Client: How does a nanobody grip a site where greasy side chains lie among charged ones and a loop's polar backbone needs partners? The target is ATP synthase subunit delta from a marine sediment metagenome.

Target sequence: MEKQKIIEDVFDKALEIILKLNVKEYHNFIKKLILDNIEIGDETIFIGSSDQRKISESFIEDINKELKSKGEKGVLKLSVSYLPIKGGVVIGYGKIRKNISLELLLKNVREESEMQISKDLFN

Starting nanobody: EVQLQASGGGLVQAGGSLRLSCAASRSLSDFDALGWYRQAPGKQRELVASIVKGFGPSYPDSVKGRFAISRDNAENTVYLQMNSLKPEDTAVYYCNTMLDFRRDFWGQGTQVTVSS

Predicted starting complex, target first:
């Protein structure tokens, strides 16, 4: 079996797992994405339209409270404008955006894993 | 300051079509996002269609394939084409724009009523 097929099967499965997370698990995943990628604490958080029922302003406010307890601004905003993404977030600040959508995250991990798996399997 | 004037609502029979318009007081190219939202009595305002700069249009499943957002930069106007209307589409419809990927501006609503 070619290594590329093995890698593709792994990431297809990972996507299925992430999309099947319950609300609590998905909240933990999204919170980690936000906390790992914000810099100032007043960024705007964009989500996919499919996440409209899973991610609320109260979820963002809970993150804001955590940020304030660490001495950070803690004034993140959930955007009312939604994106055509399956999951994850996009973080905006001024004219700059960080795309942390599920699609892009899995693409990046897949590319890194293909390099490492190639080294491990064929060296 | 941004002023938005929504219009085009009305009474329409189920299965019919309606086009909403939202005239903006400044160039649409200034905005980082454009959108249409609706609110039925006793319910929260919900997304109907949005365009964020750098991305394609976004729609919830409830209207995907039936509604289409578009724009006319020469007239500074955002449109919502609504086809195959259902009674559950009855709501006040609002347009929204965003500056600096943060500041939202809302128009006054226009009533859409879909009769069976």
């Amino acid at each position: 079996m070619e290594k590329q097929k093995i890698i593709e099967d792994v990431f297809d499965k990972a996507l299925e797992i992430i999309l099947k997370l319950n609300v609590k698990e998905y909240h933990n995943f999204i919170k980690k994405l936000i906390l790992d990628n914000i810099e100032i604490g007043d960024e705007t958080i964009f989500i996919g339209s499919s996440d409209q029922r899973k991610i609320s302003e109260s979820f963002i406010e809970d993150i804001n409270k955590e940020l304030k307890s660490k001495g950070e601004k803690g004034v993140l905003k959930l955007s009312v404008s939604y994106l055509p993404i399956k999951g994850g977030v996009v973080i905006g600040y001024g004219k700059i955006r960080k795309n942390i959508s599920l699609e892009l995250l899995l693409k990046n991990v897949r590319e890194e894993s293909e390099m490492q798996i190639s080294k491990d399997l064929f060296n | 300051e941004v002023q938005l004037q929504a219009s085009g609502g009305g009474l329409v029979q189920a299965g019919g079509s309606l086009r909403l318009s939202c005239a903006a007081s400044r160039s649409l190219s200034d905005f980082d996002a454009l959108g249409w939202y609706r609110q039925a009595p006793g319910k929260q305002r919900e997304l109907v269609a949005s365009i964020v700069k750098g991305f394609g249009p976004s729609y919830p499943d409830s209207v995907k394939g039936r509604f289409a957002i578009s724009r006319d930069n020469a007239e500074n106007t955002v449109y919502l084409q609504m086809n195959s209307l259902k009674p559950e589409d009855t709501a006040v419809y609002y347009c929204n724009t965003m500056l600096d990927f943060r500041r939202d501006f809302w128009g006054q609503g226009t009533q859409v009523t879909v009769s069976s």

Consultant: It must cover the nonpolar patches while satisfying the polar groups it buries. All structures and outcomes here are unverified computed predictions. Numbering is sequential along each chain, and each candidate is compared with the template, the best design so far.

Client: Does F101I, in CDR3, improve affinity?

Consultant: No, predicted affinity is far poorer. The binder's Phe101 lies against target Phe46, Lys95 and Arg97, its backbone hydrogen-bonded to Thr44. With isoleucine, no reliable pose emerges, leaving the cause unclear.

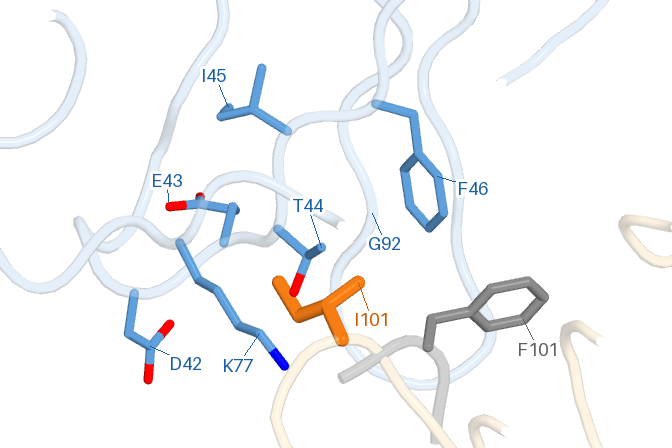
F101I overlaid on the earlier pose near target Thr44 and Phe46, with the old side chain gray, the new orange and target residues blue. Only one of the repeated predictions is pictured each time, with dashes for its possible hydrogen bonds; only those that persist from model to model count as bonds in the text.

Client: With S58A, in CDR2, is binding tightened or loosened?

Consultant: Tightened, the model suggests. The binder loses hydrogen bonds to target Ser49 and the Leu83 backbone, but alanine nestles against Tyr82, Leu83 and Pro84. A methyl may suit this nonpolar patch better than a hydroxyl. This becomes the template.

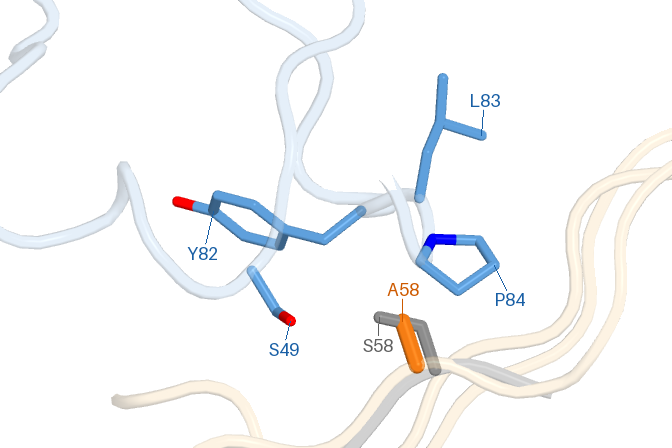
S58A beside target Ser49, Tyr82, Leu83 and Pro84.

Client: Will S50Y with P57K, both in CDR2, bind worse?

Consultant: Yes, far worse in prediction, with no dependable pose. Binder Ser50 hydrogen-bonds to the target's Tyr82 backbone, while Pro57 only grazes Pro84. Tyrosine may crowd that bond, but either mutation could be responsible.

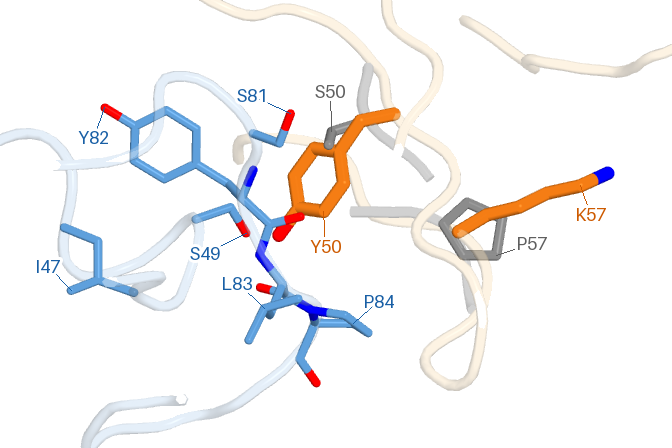
S50Y and P57K overlaid on the earlier pose near target Tyr82 and Pro84.

Client: Are A33G in CDR1 and M98Q in CDR3 likely to make it stickier?

Consultant: No, predicted binding is unchanged. Binder position 33 still skims target Ser81. Gln98 trades methionine's contact with target Phe46 for hydrogen bonds to Ser79 and Ser81, perhaps an even exchange.

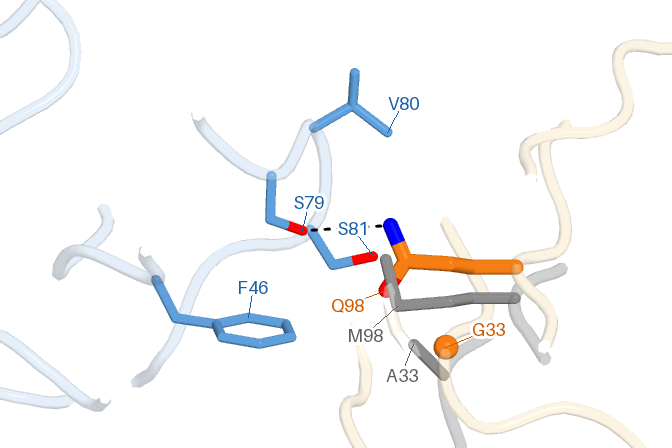
M98Q and A33G near target Phe46, Ser79 and Ser81.

Client: Does F55Y, in CDR2, tighten or loosen the complex?

Consultant: Neither; the modelled complex holds about as well. Either ring covers target Leu83 and Pro84, though tyrosine loses contact with Val90. The hydroxyl finds no hydrogen-bond partner on the target.

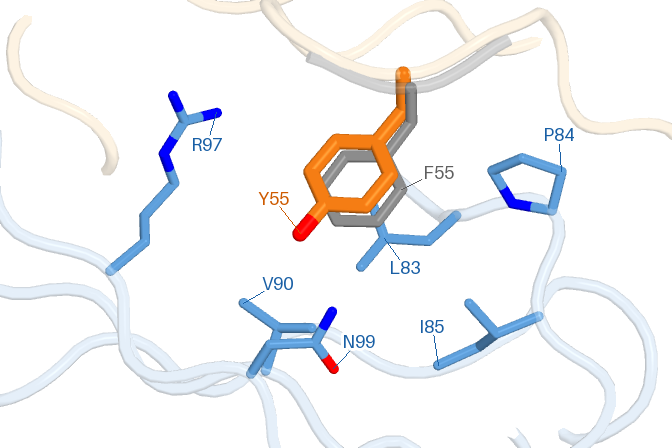
F55Y beside target Leu83, Pro84 and Val90.

Client: Does M98Q with F101I bind more tightly than the template?

Consultant: Yes, it is predicted to. Binder Gln98 leaves target Phe46 and hydrogen-bonds to Ser79. Ile101 keeps the backbone bond to Thr44 and fits against Thr44, Phe46, Gly92, Tyr93 and Arg97. Isoleucine's effect evidently depends on context, which now includes both Gln98 and Ala58. Both mutations are kept.

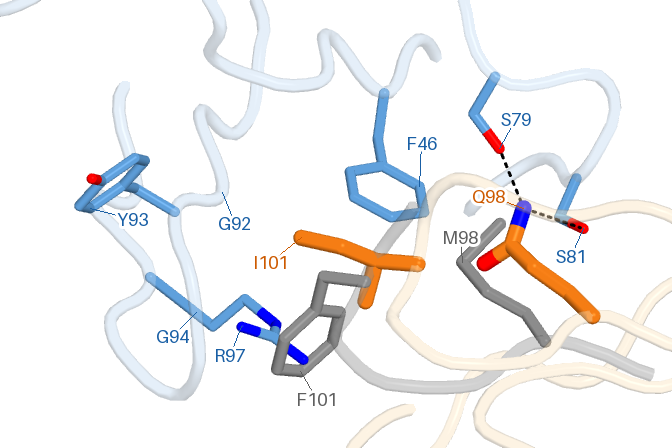
F101I and M98Q near target Phe46, Ser79, Gly92 and Arg97.

Client: Does F55V with R103Y, in CDR3, improve affinity?

Consultant: No, computed affinity is far poorer, and the pose is uncertain. Valine may be too short to replace the binder's ring over target Leu83, Pro84 and Val90. Binder Arg103 only brushes target Lys77, but its replacement could also matter.

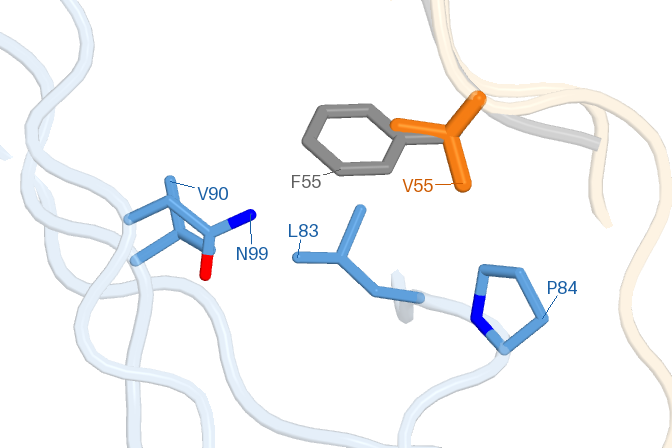
F55V overlaid on the earlier pose near target Leu83, Pro84 and Val90.

Client: With R102S, in CDR3, is binding tightened or loosened?

Consultant: Loosened, by the model's account. Binder Arg102 hydrogen-bonds to the backbones of target Asp42, Glu43 and Val75, and engages Lys77. Serine merely grazes Thr44 and Lys77, presumably lacking arginine's reach and multiple donors.

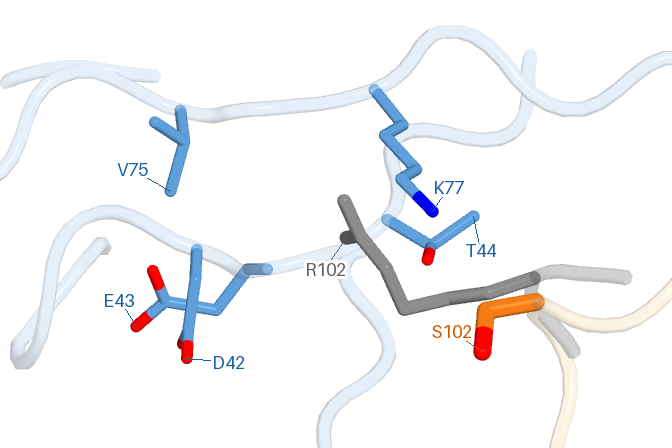
R102S near target Asp42, Glu43, Val75 and Lys77.

Client: Will S50A with Y59R, in CDR2, bind worse?

Consultant: Yes, the prediction is far worse, without a credible pose. Alanine removes the hydroxyl facing the target's Tyr82 backbone. Binder Tyr59 bonds to target Ser49 through its backbone, which arginine retains, so I suspect S50A, though this pair cannot establish that.

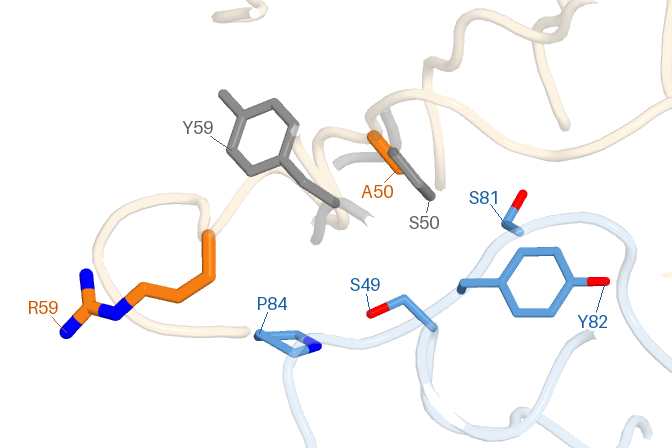
S50A and Y59R overlaid on the earlier pose near target Ser49 and Tyr82.

Client: Is Y59H likely to make it stickier?

Consultant: No, likely unchanged in the model. Histidine preserves the backbone hydrogen bond to target Ser49, which needs no particular side chain.

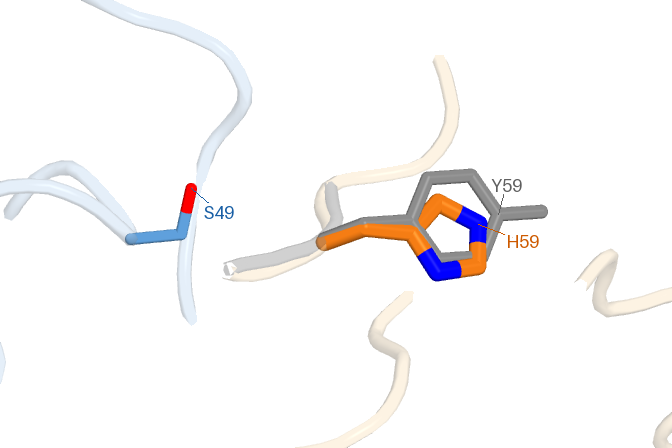
Y59H beside target Ser49.

Client: Does A33G with N96I, in CDR3, tighten or loosen the complex?

Consultant: It tightens the modelled complex. Before and after, both positions only skim target Ser81, with 96 also near Val80. Binder Ser50 shifts its packing from target Tyr82 to Ser81, and Arg102 loses its backbone bond to Lys77. These contacts don't explain the gain, and neither mutation is isolated. Both join the template.

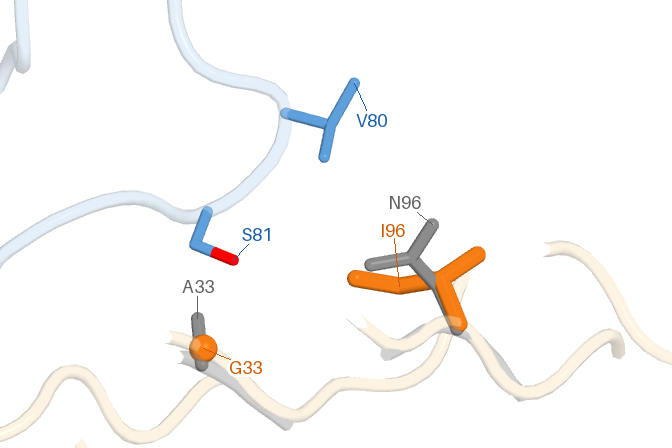
N96I and A33G near target Val80 and Ser81.

Client: Does L34F, in CDR1, with F55S bind more tightly?

Consultant: No, predicted binding is far weaker, with no settled pose. Binder Leu34 hardly reaches target Ser81, whereas Phe55 covers Leu83 and Pro84. Losing that ring may be the cost, though a bulkier residue 34 could disturb the nanobody itself.

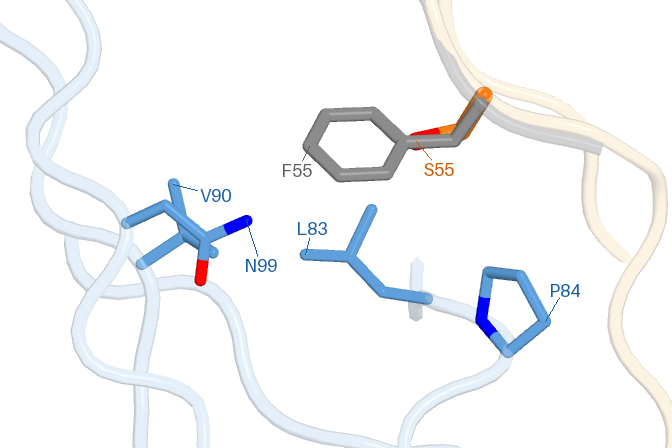
F55S overlaid on the earlier pose near target Leu83 and Pro84.

Client: Does S50F improve affinity?

Consultant: No, predicted affinity is far poorer, and no trustworthy pose appears. The binder's serine sits against target Ser81 while bonding to the Tyr82 backbone. Phenylalanine cannot make that bond and probably lacks room.

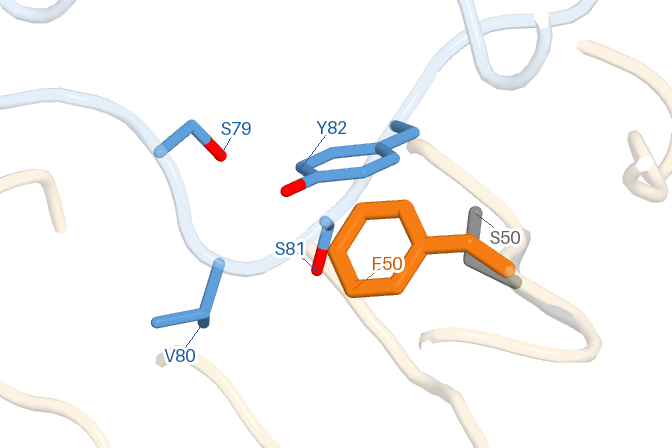
S50F overlaid on the earlier pose near target Ser81 and Tyr82.

Client: With S50L, is binding tightened or loosened?

Consultant: Greatly loosened in the model, again without a reliable pose. Leucine is smaller than phenylalanine, but likewise offers the target's Tyr82 backbone no polar partner.

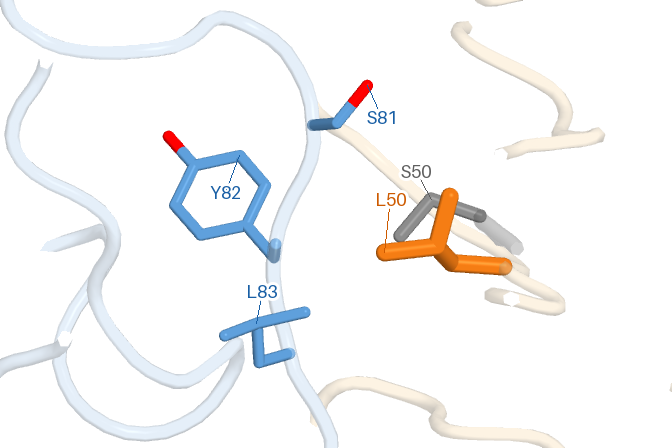
S50L beside target Ser81, Tyr82 and Leu83.

Client: Will F55Y with P57R bind worse?

Consultant: No, about equally, by prediction. The binder's ring stays on target Leu83, exchanging Pro84 for Val90. Arg57, like proline, only brushes Pro84, so neither change appears to add much.

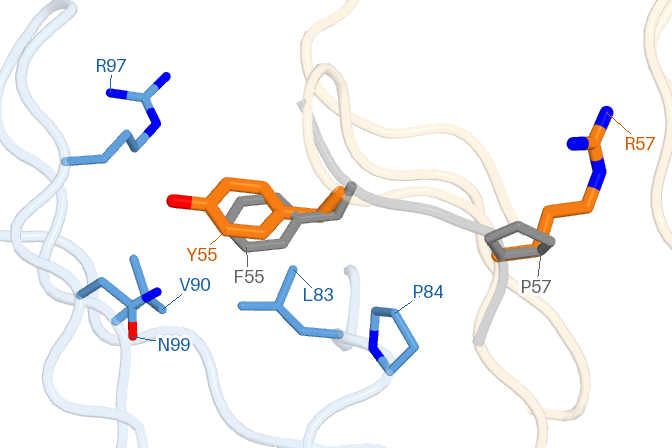
F55Y and P57R near target Leu83, Pro84 and Val90.

Client: Are S50H and G56S, in CDR2, likely to make it stickier?

Consultant: No, predicted to be far less sticky, with the pose unresolved. Histidine can hydrogen-bond but may be too large to replace serine at the target's Tyr82 backbone. Binder Gly56 scarcely meets target Pro84, yet replacing it could strain the loop.

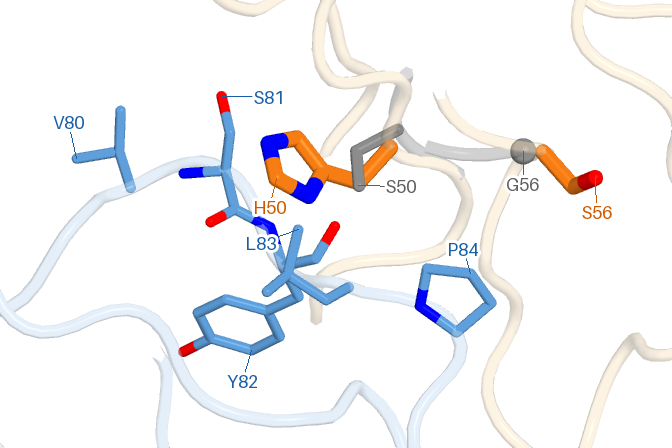
S50H and G56S overlaid on the earlier pose near target Tyr82 and Pro84.

Client: Does S50A alone tighten or loosen the complex?

Consultant: It greatly loosens the modelled complex, leaving no convincing pose. Alanine should fit wherever serine does, so crowding cannot explain every loss here. The hydroxyl's bond to the target's Tyr82 backbone seems to matter in itself.

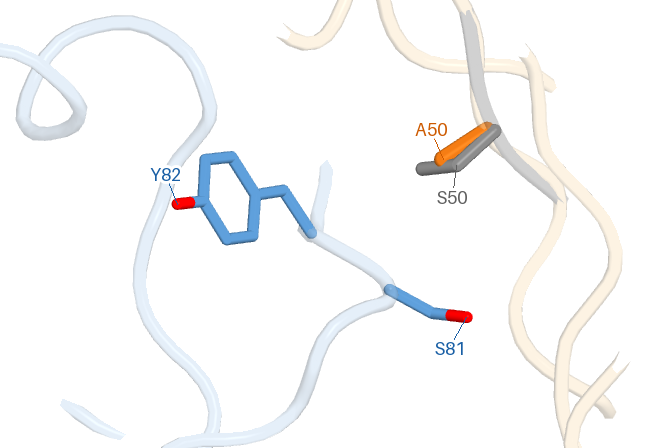
S50A overlaid on the earlier pose near target Ser81 and Tyr82.

Client: Does A58S with I101N bind more tightly?

Consultant: No, predicted binding is weaker. Binder Ser58 regains its bonds to target Ser49 and Leu83. Asn101 hydrogen-bonds to target Thr44, Gly94 and Arg97 but loses packing against Thr44 and Gly92, and binder Asp32 loses its salt bridge to Arg97. The new bonds may not repay the cost of stripping water from polar groups.

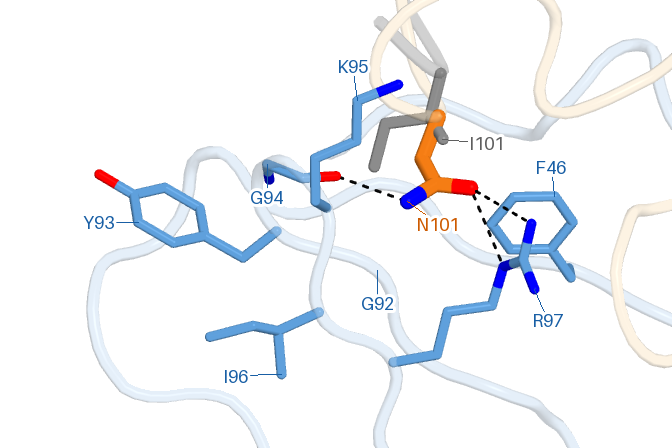
I101N near target Phe46, Gly92, Gly94 and Arg97.

Client: Does I96K with I101T improve affinity?

Consultant: No, computed affinity is far poorer. Binder Lys96 now meets target Val80 and hydrogen-bonds to Ser81, but Thr101 keeps no steady contact where isoleucine covered Thr44, Phe46, Gly92 and Arg97. That lost cover may be to blame, as may a charge at 96.

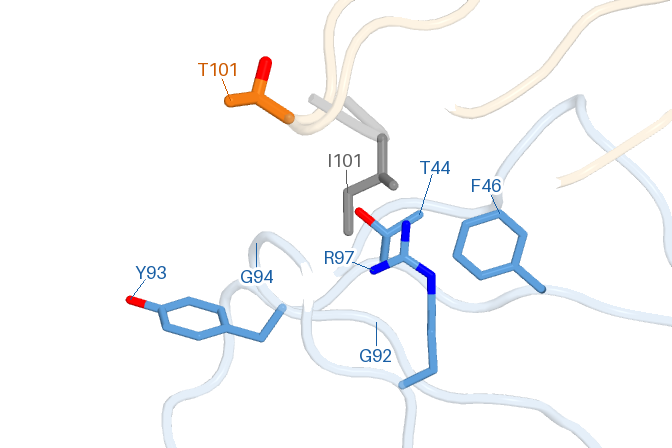
I101T near target Thr44, Phe46, Gly92 and Arg97.

Client: Which design comes out best?

Consultant: The one carrying A33G, S58A, N96I, M98Q and F101I. It has a confidently modelled interface and is predicted to bind far better than the start.

Its sequence: EVQLQASGGGLVQAGGSLRLSCAASRSLSDFDGLGWYRQAPGKQRELVASIVKGFGPAYPDSVKGRFAISRDNAENTVYLQMNSLKPEDTAVYYCITQLDIRRDFWGQGTQVTVSS

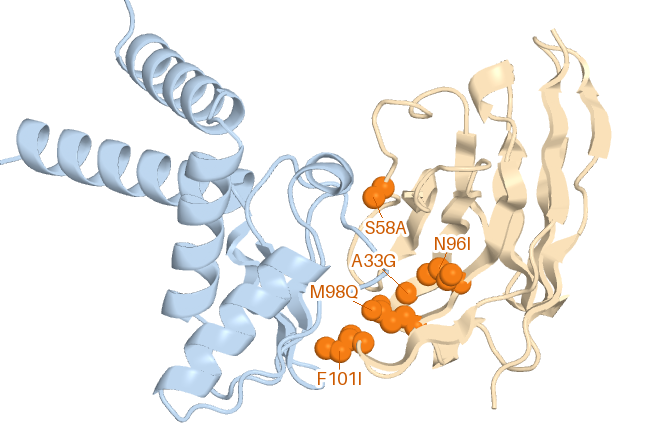
The final complex, with the target pale blue, the binder pale orange and the changed side chains as orange spheres.

Client: So what does this target want from a binder?

Consultant: The predictions favor a close fit along the target's Val80 to Pro84 loop: binder Ser50 bonding to the Tyr82 backbone, with alanine at 58 and an aromatic ring at 55 over Leu83. Binder Tyr37, Leu47 and Val52, never varied, also line this loop.

In CDR3, they favor isoleucine at 101 over target Phe46, accompanied by Gln98 bonding to Ser79, and a long hydrogen-bond donor, arginine, at 102. Ile96 is favored together with Gly33. Binder Asp32 and Asp104 form salt bridges with target Arg97 and Lys77.

They argue against replacing Ser50 or shortening Arg102 and, less certainly because the mutations come in pairs, against small residues at 55 or polar ones at 101. Extra hydrogen bonds alone do not ensure a better prediction.